# Side-chain replacements in a nanobody against a PEGA domain-containing protein

The target was a PEGA domain-containing protein from *Sorangium cellulosum*.

Target sequence: MLPEDLPLATGHKVPEGHGMLEVIAGSGDTLFVDGRKVGTGSVKLPLAPKDGAYEIRAKLRDEERVRFALVKAGRLTRLRIAPPWRR

Starting nanobody, numbered sequentially along the chain: DVQLVESGGGSVQAGGSLRLSCAASGKTDDILIMGWFRQAPGKEREGVAAGFIGLPSTYYADSVKGRFTVSLDNAENTVYLQMNSLKPEDTALYYCAAKRFTPVVDVFGGDYNYWGQGTQVTVSS

All structures and binding effects were computed rather than measured, so experiments might show something different.

## Leu32 to Trp, Tyr59 to Leu and Asp106 to Tyr

The first candidate combined these replacements and came out behind the starting design in the prediction. Binder Leu32, in CDR1, had rested against target Val38, while Asp106, in CDR3, had no consistent partner. Tyr59, in CDR2, had lain against target Pro15, His18 and Pro46 and hydrogen-bonded to the Pro46 backbone, which a leucine side chain cannot do. The candidate could not be placed reliably, and no single replacement could be blamed. The starting design remained the parent.

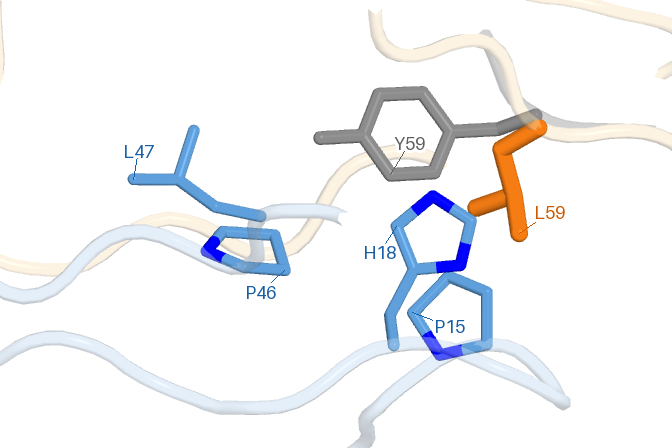
Tyr59 to Leu is overlaid on the parent's pose, with the old side chain gray, the new one orange and target Pro15, His18, Pro46 and Leu47 blue. Each close-up shows one of several predicted models, with close polar atoms joined by dashes; the description keeps to bonds found in a majority of the models.

## Val104 to Thr

With threonine at CDR3 position 104, predicted binding was essentially unchanged. Valine had only grazed target Lys44, whereas the similarly sized but polar threonine settled against it. Elsewhere, the salt bridge between binder Lys65 and target Glu16 disappeared, possibly offsetting that gain. The parent was kept.

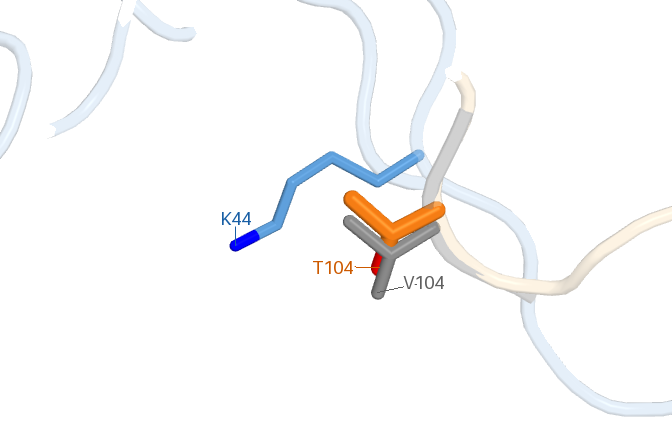
Val104 to Thr is shown beside target Lys44.

## Phe52 to Ile, Ser57 to Thr and Phe101 to Met

Together, these replacements were predicted to stabilize the complex. In CDR2, Phe52 had contacted target Leu45 and Leu47, and the smaller isoleucine kept only Leu45. Ser57 had hydrogen-bonded to the backbone of target Ala48, whereas threonine lightly brushed His18, Pro46, Leu47, Ala48 and Tyr54. In CDR3, the flexible Met101 covered target Lys37, Val38 and Gly39, as phenylalanine had.

Binder Val104 also took over backbone pairing with target Lys44 from Pro103 and Val105, and met target Leu45 and Pro46. The benefit could not be assigned to one replacement, and all three passed into the new parent.

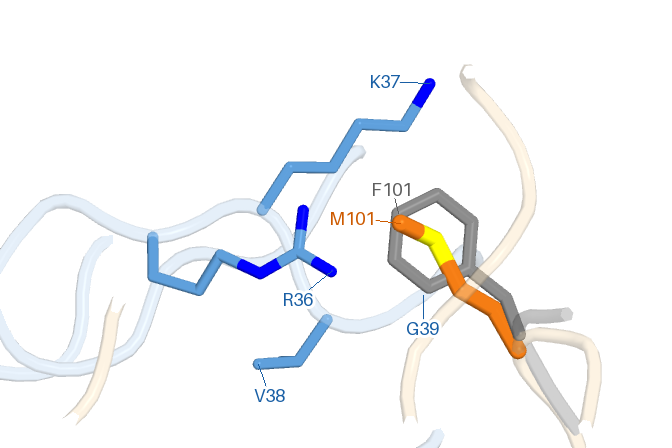
Phe101 to Met is shown with target Arg36, Lys37, Val38 and Gly39.

## Met101 to Trp

Tryptophan at CDR3 position 101 greatly reduced predicted binding. Methionine had lain along target Lys37, Val38 and Gly39, but this candidate had no dependable bound arrangement. Since phenylalanine had fitted here earlier, the bulk of the double ring was a likelier cause than aromaticity itself. Met101 stayed.

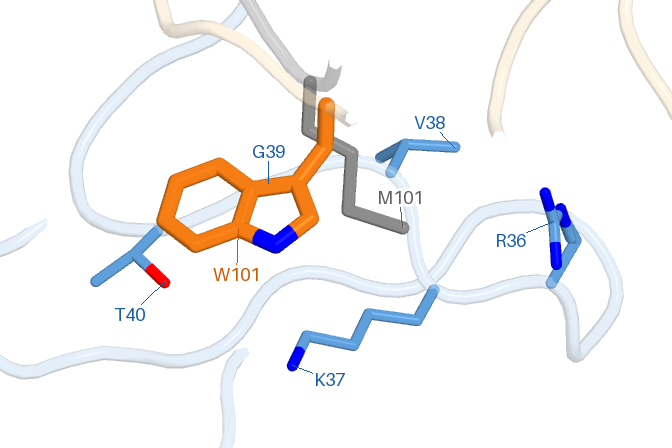
Met101 to Trp appears beside the target stretch from Arg36 to Thr40.

## Leu32 to Thr, Thr57 to Ile and Val107 to Ile

This candidate, with a replacement in each CDR, came out far behind in the prediction. In the parent, Leu32 contacted target Val38, Thr57 skimmed the surface around target Pro46, and Val107 just reached target Lys13. Threonine offered less nonpolar surface at 32, and isoleucine removed the hydroxyl at 57. Either might have mattered, but the new contacts were too uncertain to tell. None of the three was retained.

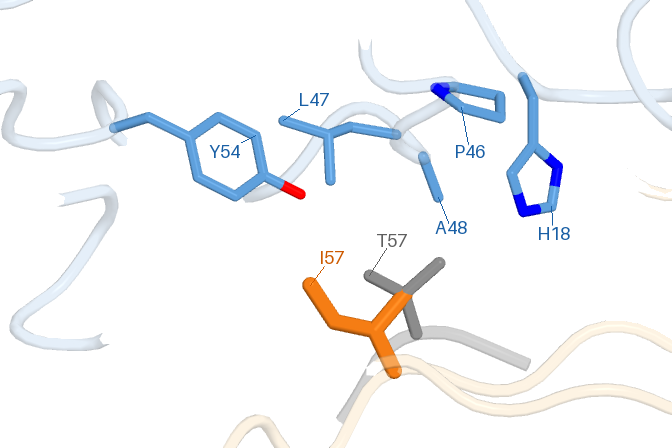
Thr57 to Ile is shown among target His18, Pro46, Leu47, Ala48 and Tyr54.

## Ile53 to Thr, Leu55 to Val and Pro103 to Ser

These replacements were predicted to destabilize the complex severely. CDR2 residues Ile53 and Leu55 had both leaned on target Arg36, with Ile53 adding a backbone hydrogen bond, while CDR3 Pro103 had grazed target Lys44. No trustworthy placement emerged. Shorter side chains around Arg36 or a more flexible CDR3 could have been responsible, and the parent stood.

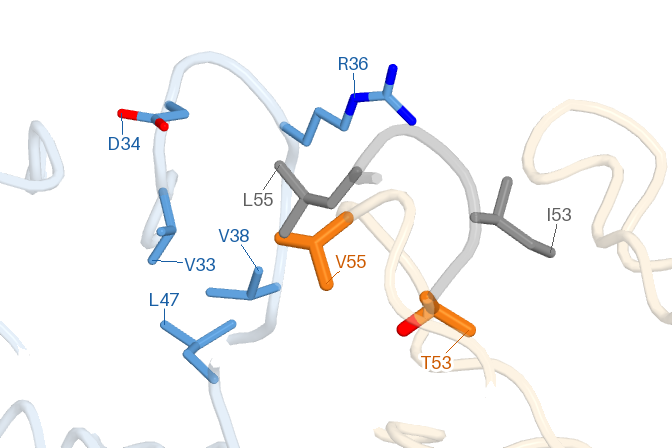
Leu55 to Val and Ile53 to Thr appear with target Val33, Asp34, Arg36, Val38 and Leu47.

## Gly54 to Ile, Thr57 to Tyr and Tyr59 to Gln

Predicted binding was sharply reduced by this set of CDR2 replacements. Gly54 and Thr57 had made only light contacts, near target Arg36 and Pro46 respectively, and both became much bulkier. Position 59 lost the ring that had covered target Pro15, His18 and Pro46. Crowding and lost packing were both plausible, although the binder's position was unresolved. The candidate was dropped.

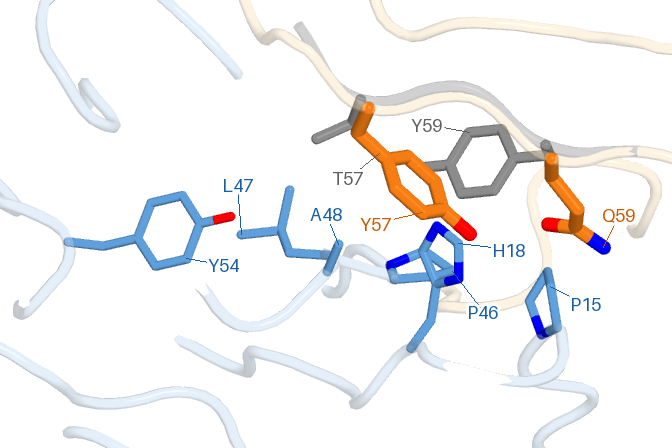
Thr57 to Tyr and Tyr59 to Gln are overlaid on the parent's pose near target Pro15, His18, Pro46 and Tyr54.

## Ile53 to Leu

Leucine at CDR2 position 53 came out ahead in the prediction. It preserved the backbone hydrogen bond to target Arg36 but gave up isoleucine's packing against that residue, so the contacts did not explain the gain. Moving the side-chain branch away from the backbone may have eased the loop's conformation. This candidate became the parent.

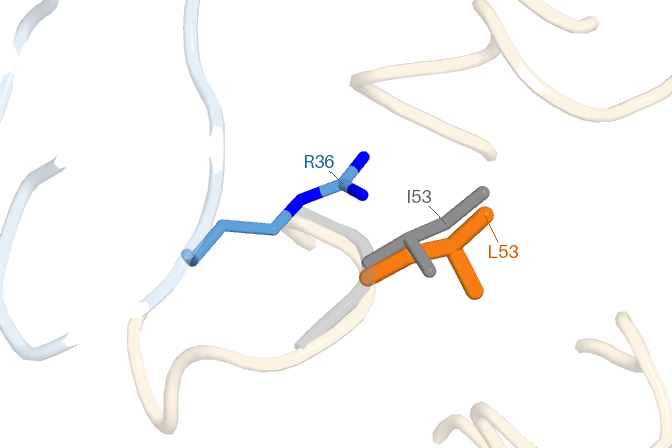
Ile53 to Leu is shown next to target Arg36.

## Leu32 to Phe, Leu55 to Met and Val104 to Leu

A large drop in predicted binding followed these replacements. Binder Leu32 had contacted target Val38, and Leu55 had contacted target Val33 and Arg36. Binder Val104 had paired with the backbone of target Lys44 while resting on Leu45 and Pro46. Although every new side chain was hydrophobic, no reliable complex was obtained, suggesting that shape mattered at one or more of these sites. The parent was retained.

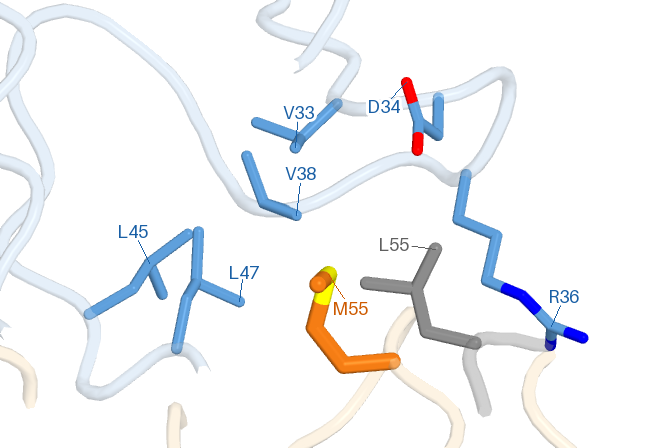
Leu55 to Met appears among target Val33, Asp34, Arg36, Val38, Leu45 and Leu47.

## Leu32 to Pro

Proline at CDR1 position 32 was predicted to destabilize the complex strongly. It met target Arg36 instead of Val38, and the binder shifted. Binder Ile31 lost its backbone hydrogen bond to Arg36, while Ile52 and Thr57 left target Leu45 and Leu47, respectively. New contacts from binder Leu55 and Pro56 to target Leu47, Ala48 and Tyr54 evidently did not compensate. Proline's short reach and constrained backbone probably suited this site poorly, and Leu32 stayed.

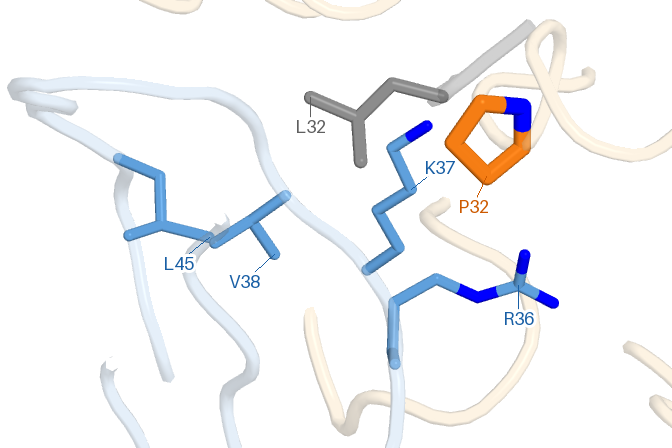
Leu32 to Pro is shown with target Arg36, Lys37, Val38 and Leu45.

## Met101 to Pro

The candidate with proline at CDR3 position 101 came out behind in the prediction. Proline kept methionine's contacts with target Val38 and Gly39 but not Lys37. Backbone pairing with target Lys44 passed from binder Val104 to Pro103, and Val104 traded target Leu45 and Pro46 for packing against Lys44. Binder Leu55 gained target Asp34, but the lost nonpolar contacts may have counted for more. The replacement was discarded.

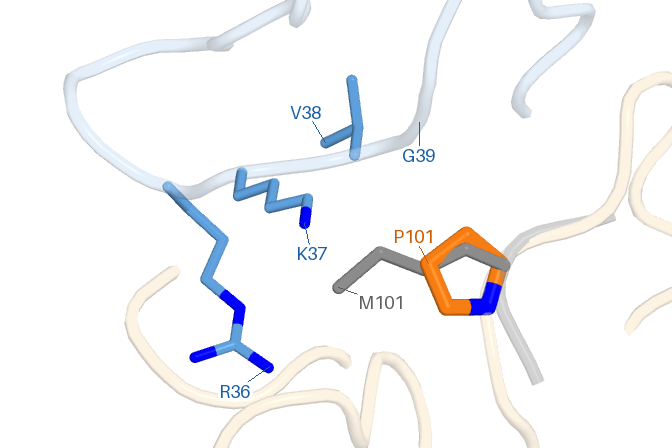
Met101 to Pro appears alongside target Arg36, Lys37, Val38 and Gly39.

## Leu55 to Ser

Predicted binding was greatly reduced with serine at CDR2 position 55. Leucine had nestled against target Val33 and Arg36, whereas the candidate had no well-defined placement. A small polar side chain probably could not cover the valine and the aliphatic part of the arginine. Leu55 was kept.

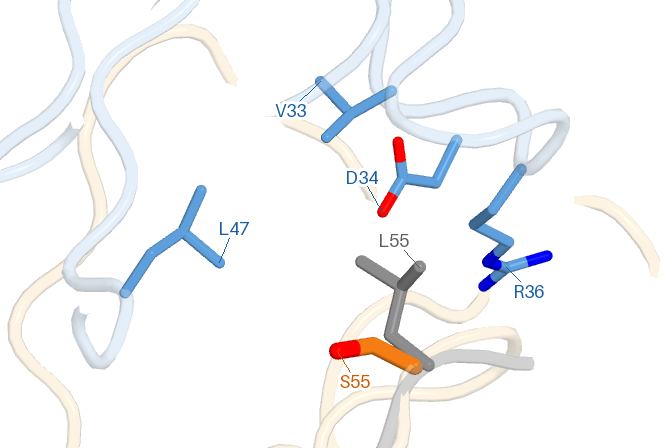
Leu55 to Ser is overlaid on the parent's pose beside target Val33, Asp34, Arg36 and Leu47.

## Val107 to Leu

Leucine at CDR3 position 107 greatly improved predicted binding. Like valine, it lay against target Pro46, but the binder shifted. Binder Leu32, Leu55 and Pro56 gained contacts with target Arg36, Leu47 and Tyr54, respectively, while binder Ile52, Thr57 and Tyr59 lost theirs with Leu45, Leu47 and His18. The longer side chain may have held Pro46 while letting the other loops settle more favorably. This candidate became the parent.

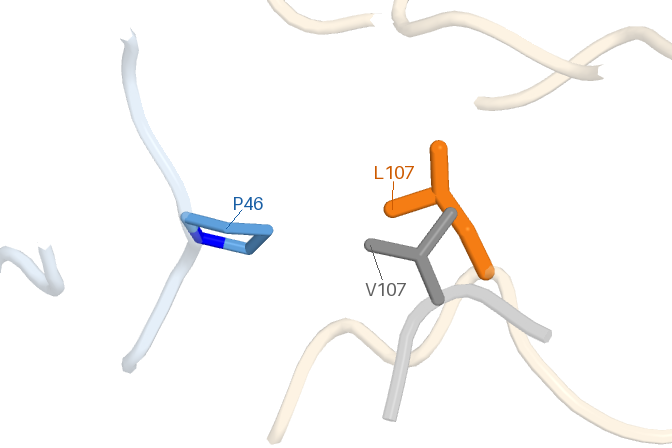
Val107 to Leu is shown against target Pro46.

## Gly54 to Glu, Thr57 to Arg and Thr58 to Met

This CDR2 combination came out far behind in the prediction. In the parent, Thr57 now contacted target His18 and Pro46 and hydrogen-bonded to the Pro46 backbone. Binder Thr58 made a backbone hydrogen bond to His18, and Gly54 grazed target Arg36. Longer side chains may have disrupted this close fit, but no credible placement was available to confirm it. None was carried forward.

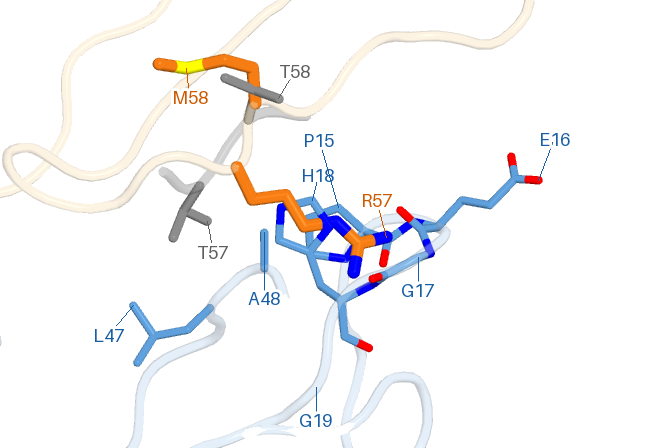
Thr57 to Arg and Thr58 to Met are overlaid on the parent's pose near target Pro15 through Gly19, Leu47 and Ala48.

## Leu53 to Arg

Arginine at CDR2 position 53 was predicted to destabilize the complex. Leucine had only brushed target Arg36, whereas arginine brought another positive charge close to it. Framework Asn74 of the binder also lost its hydrogen bond to Arg36. Repulsion and that loss probably outweighed a new backbone hydrogen bond between binder Pro56 and target Ala48. Leu53 remained.

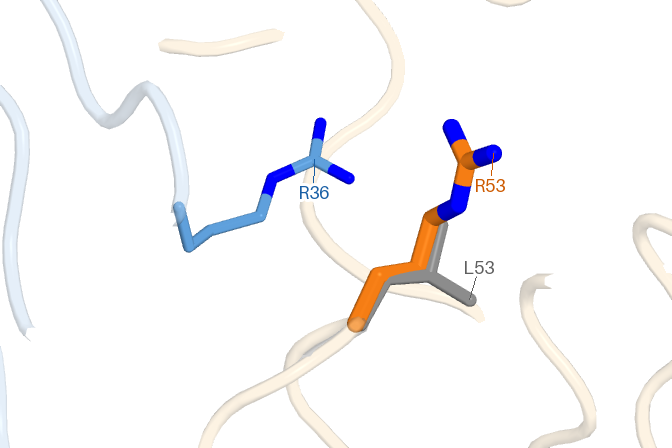
Leu53 to Arg appears beside target Arg36.

## Leu32 to Phe

On its own, phenylalanine at CDR1 position 32 reduced predicted binding by a wide margin. Leucine had contacted target Arg36 and Val38, but phenylalanine found no lasting partner and the binder adopted a different pose. The rigid ring probably did not fit the space leucine had occupied. The parent was kept.

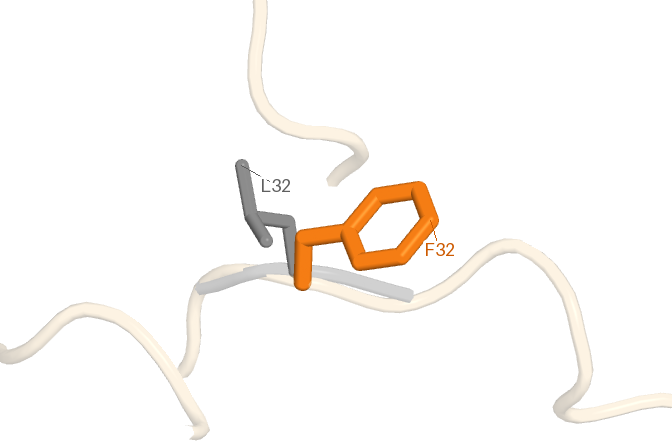
Leu32 to Phe is shown with the parent overlaid on the new pose and no target residue near enough to draw.

## The final design

The best design was the Val107 to Leu candidate, which also carried Phe52 to Ile, Ile53 to Leu, Ser57 to Thr and Phe101 to Met. It came out far ahead of the starting nanobody in the prediction, with a confidently modelled interface.

Final sequence: DVQLVESGGGSVQAGGSLRLSCAASGKTDDILIMGWFRQAPGKEREGVAAGILGLPTTYYADSVKGRFTVSLDNAENTVYLQMNSLKPEDTALYYCAAKRMTPVVDLFGGDYNYWGQGTQVTVSS

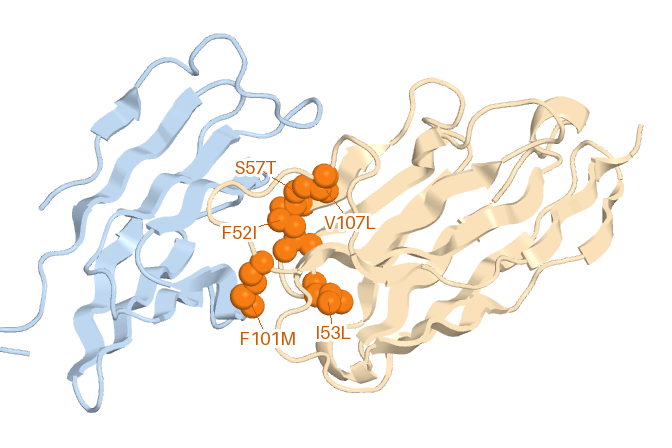
The final complex is shown with the target pale blue, the binder pale orange and the replaced side chains as orange spheres.

## What this target wants from a binder

The predictions favored medium-sized nonpolar side chains against the target's strands. Binder Leu32 covered target Arg36 and Val38, Leu55 covered Val33, Arg36 and Leu47, Met101 covered Lys37 and Val38, and Leu107 covered Pro46. Single replacements supported each choice, as well as leucine at 53.

Backbone hydrogen bonds complemented this packing, joining binder Ile31 to target Arg36, Thr58 to His18, and Pro103 and Val105 to Lys44. The binder's small Thr57 side chain bonded to the target's Pro46 backbone, its aromatic Tyr59 and Phe108 met the target loop around Pro15, and its framework Lys65 and Asn74 engaged target Glu16 and Arg36. These roles were modelled but not tested singly.

The predictions disfavored phenylalanine or proline at binder position 32, serine at 55, tryptophan or proline at 101, and a positive charge at 53 beside target Arg36. Combinations that put something larger than threonine at 57 also fared poorly, although that position's share was never isolated.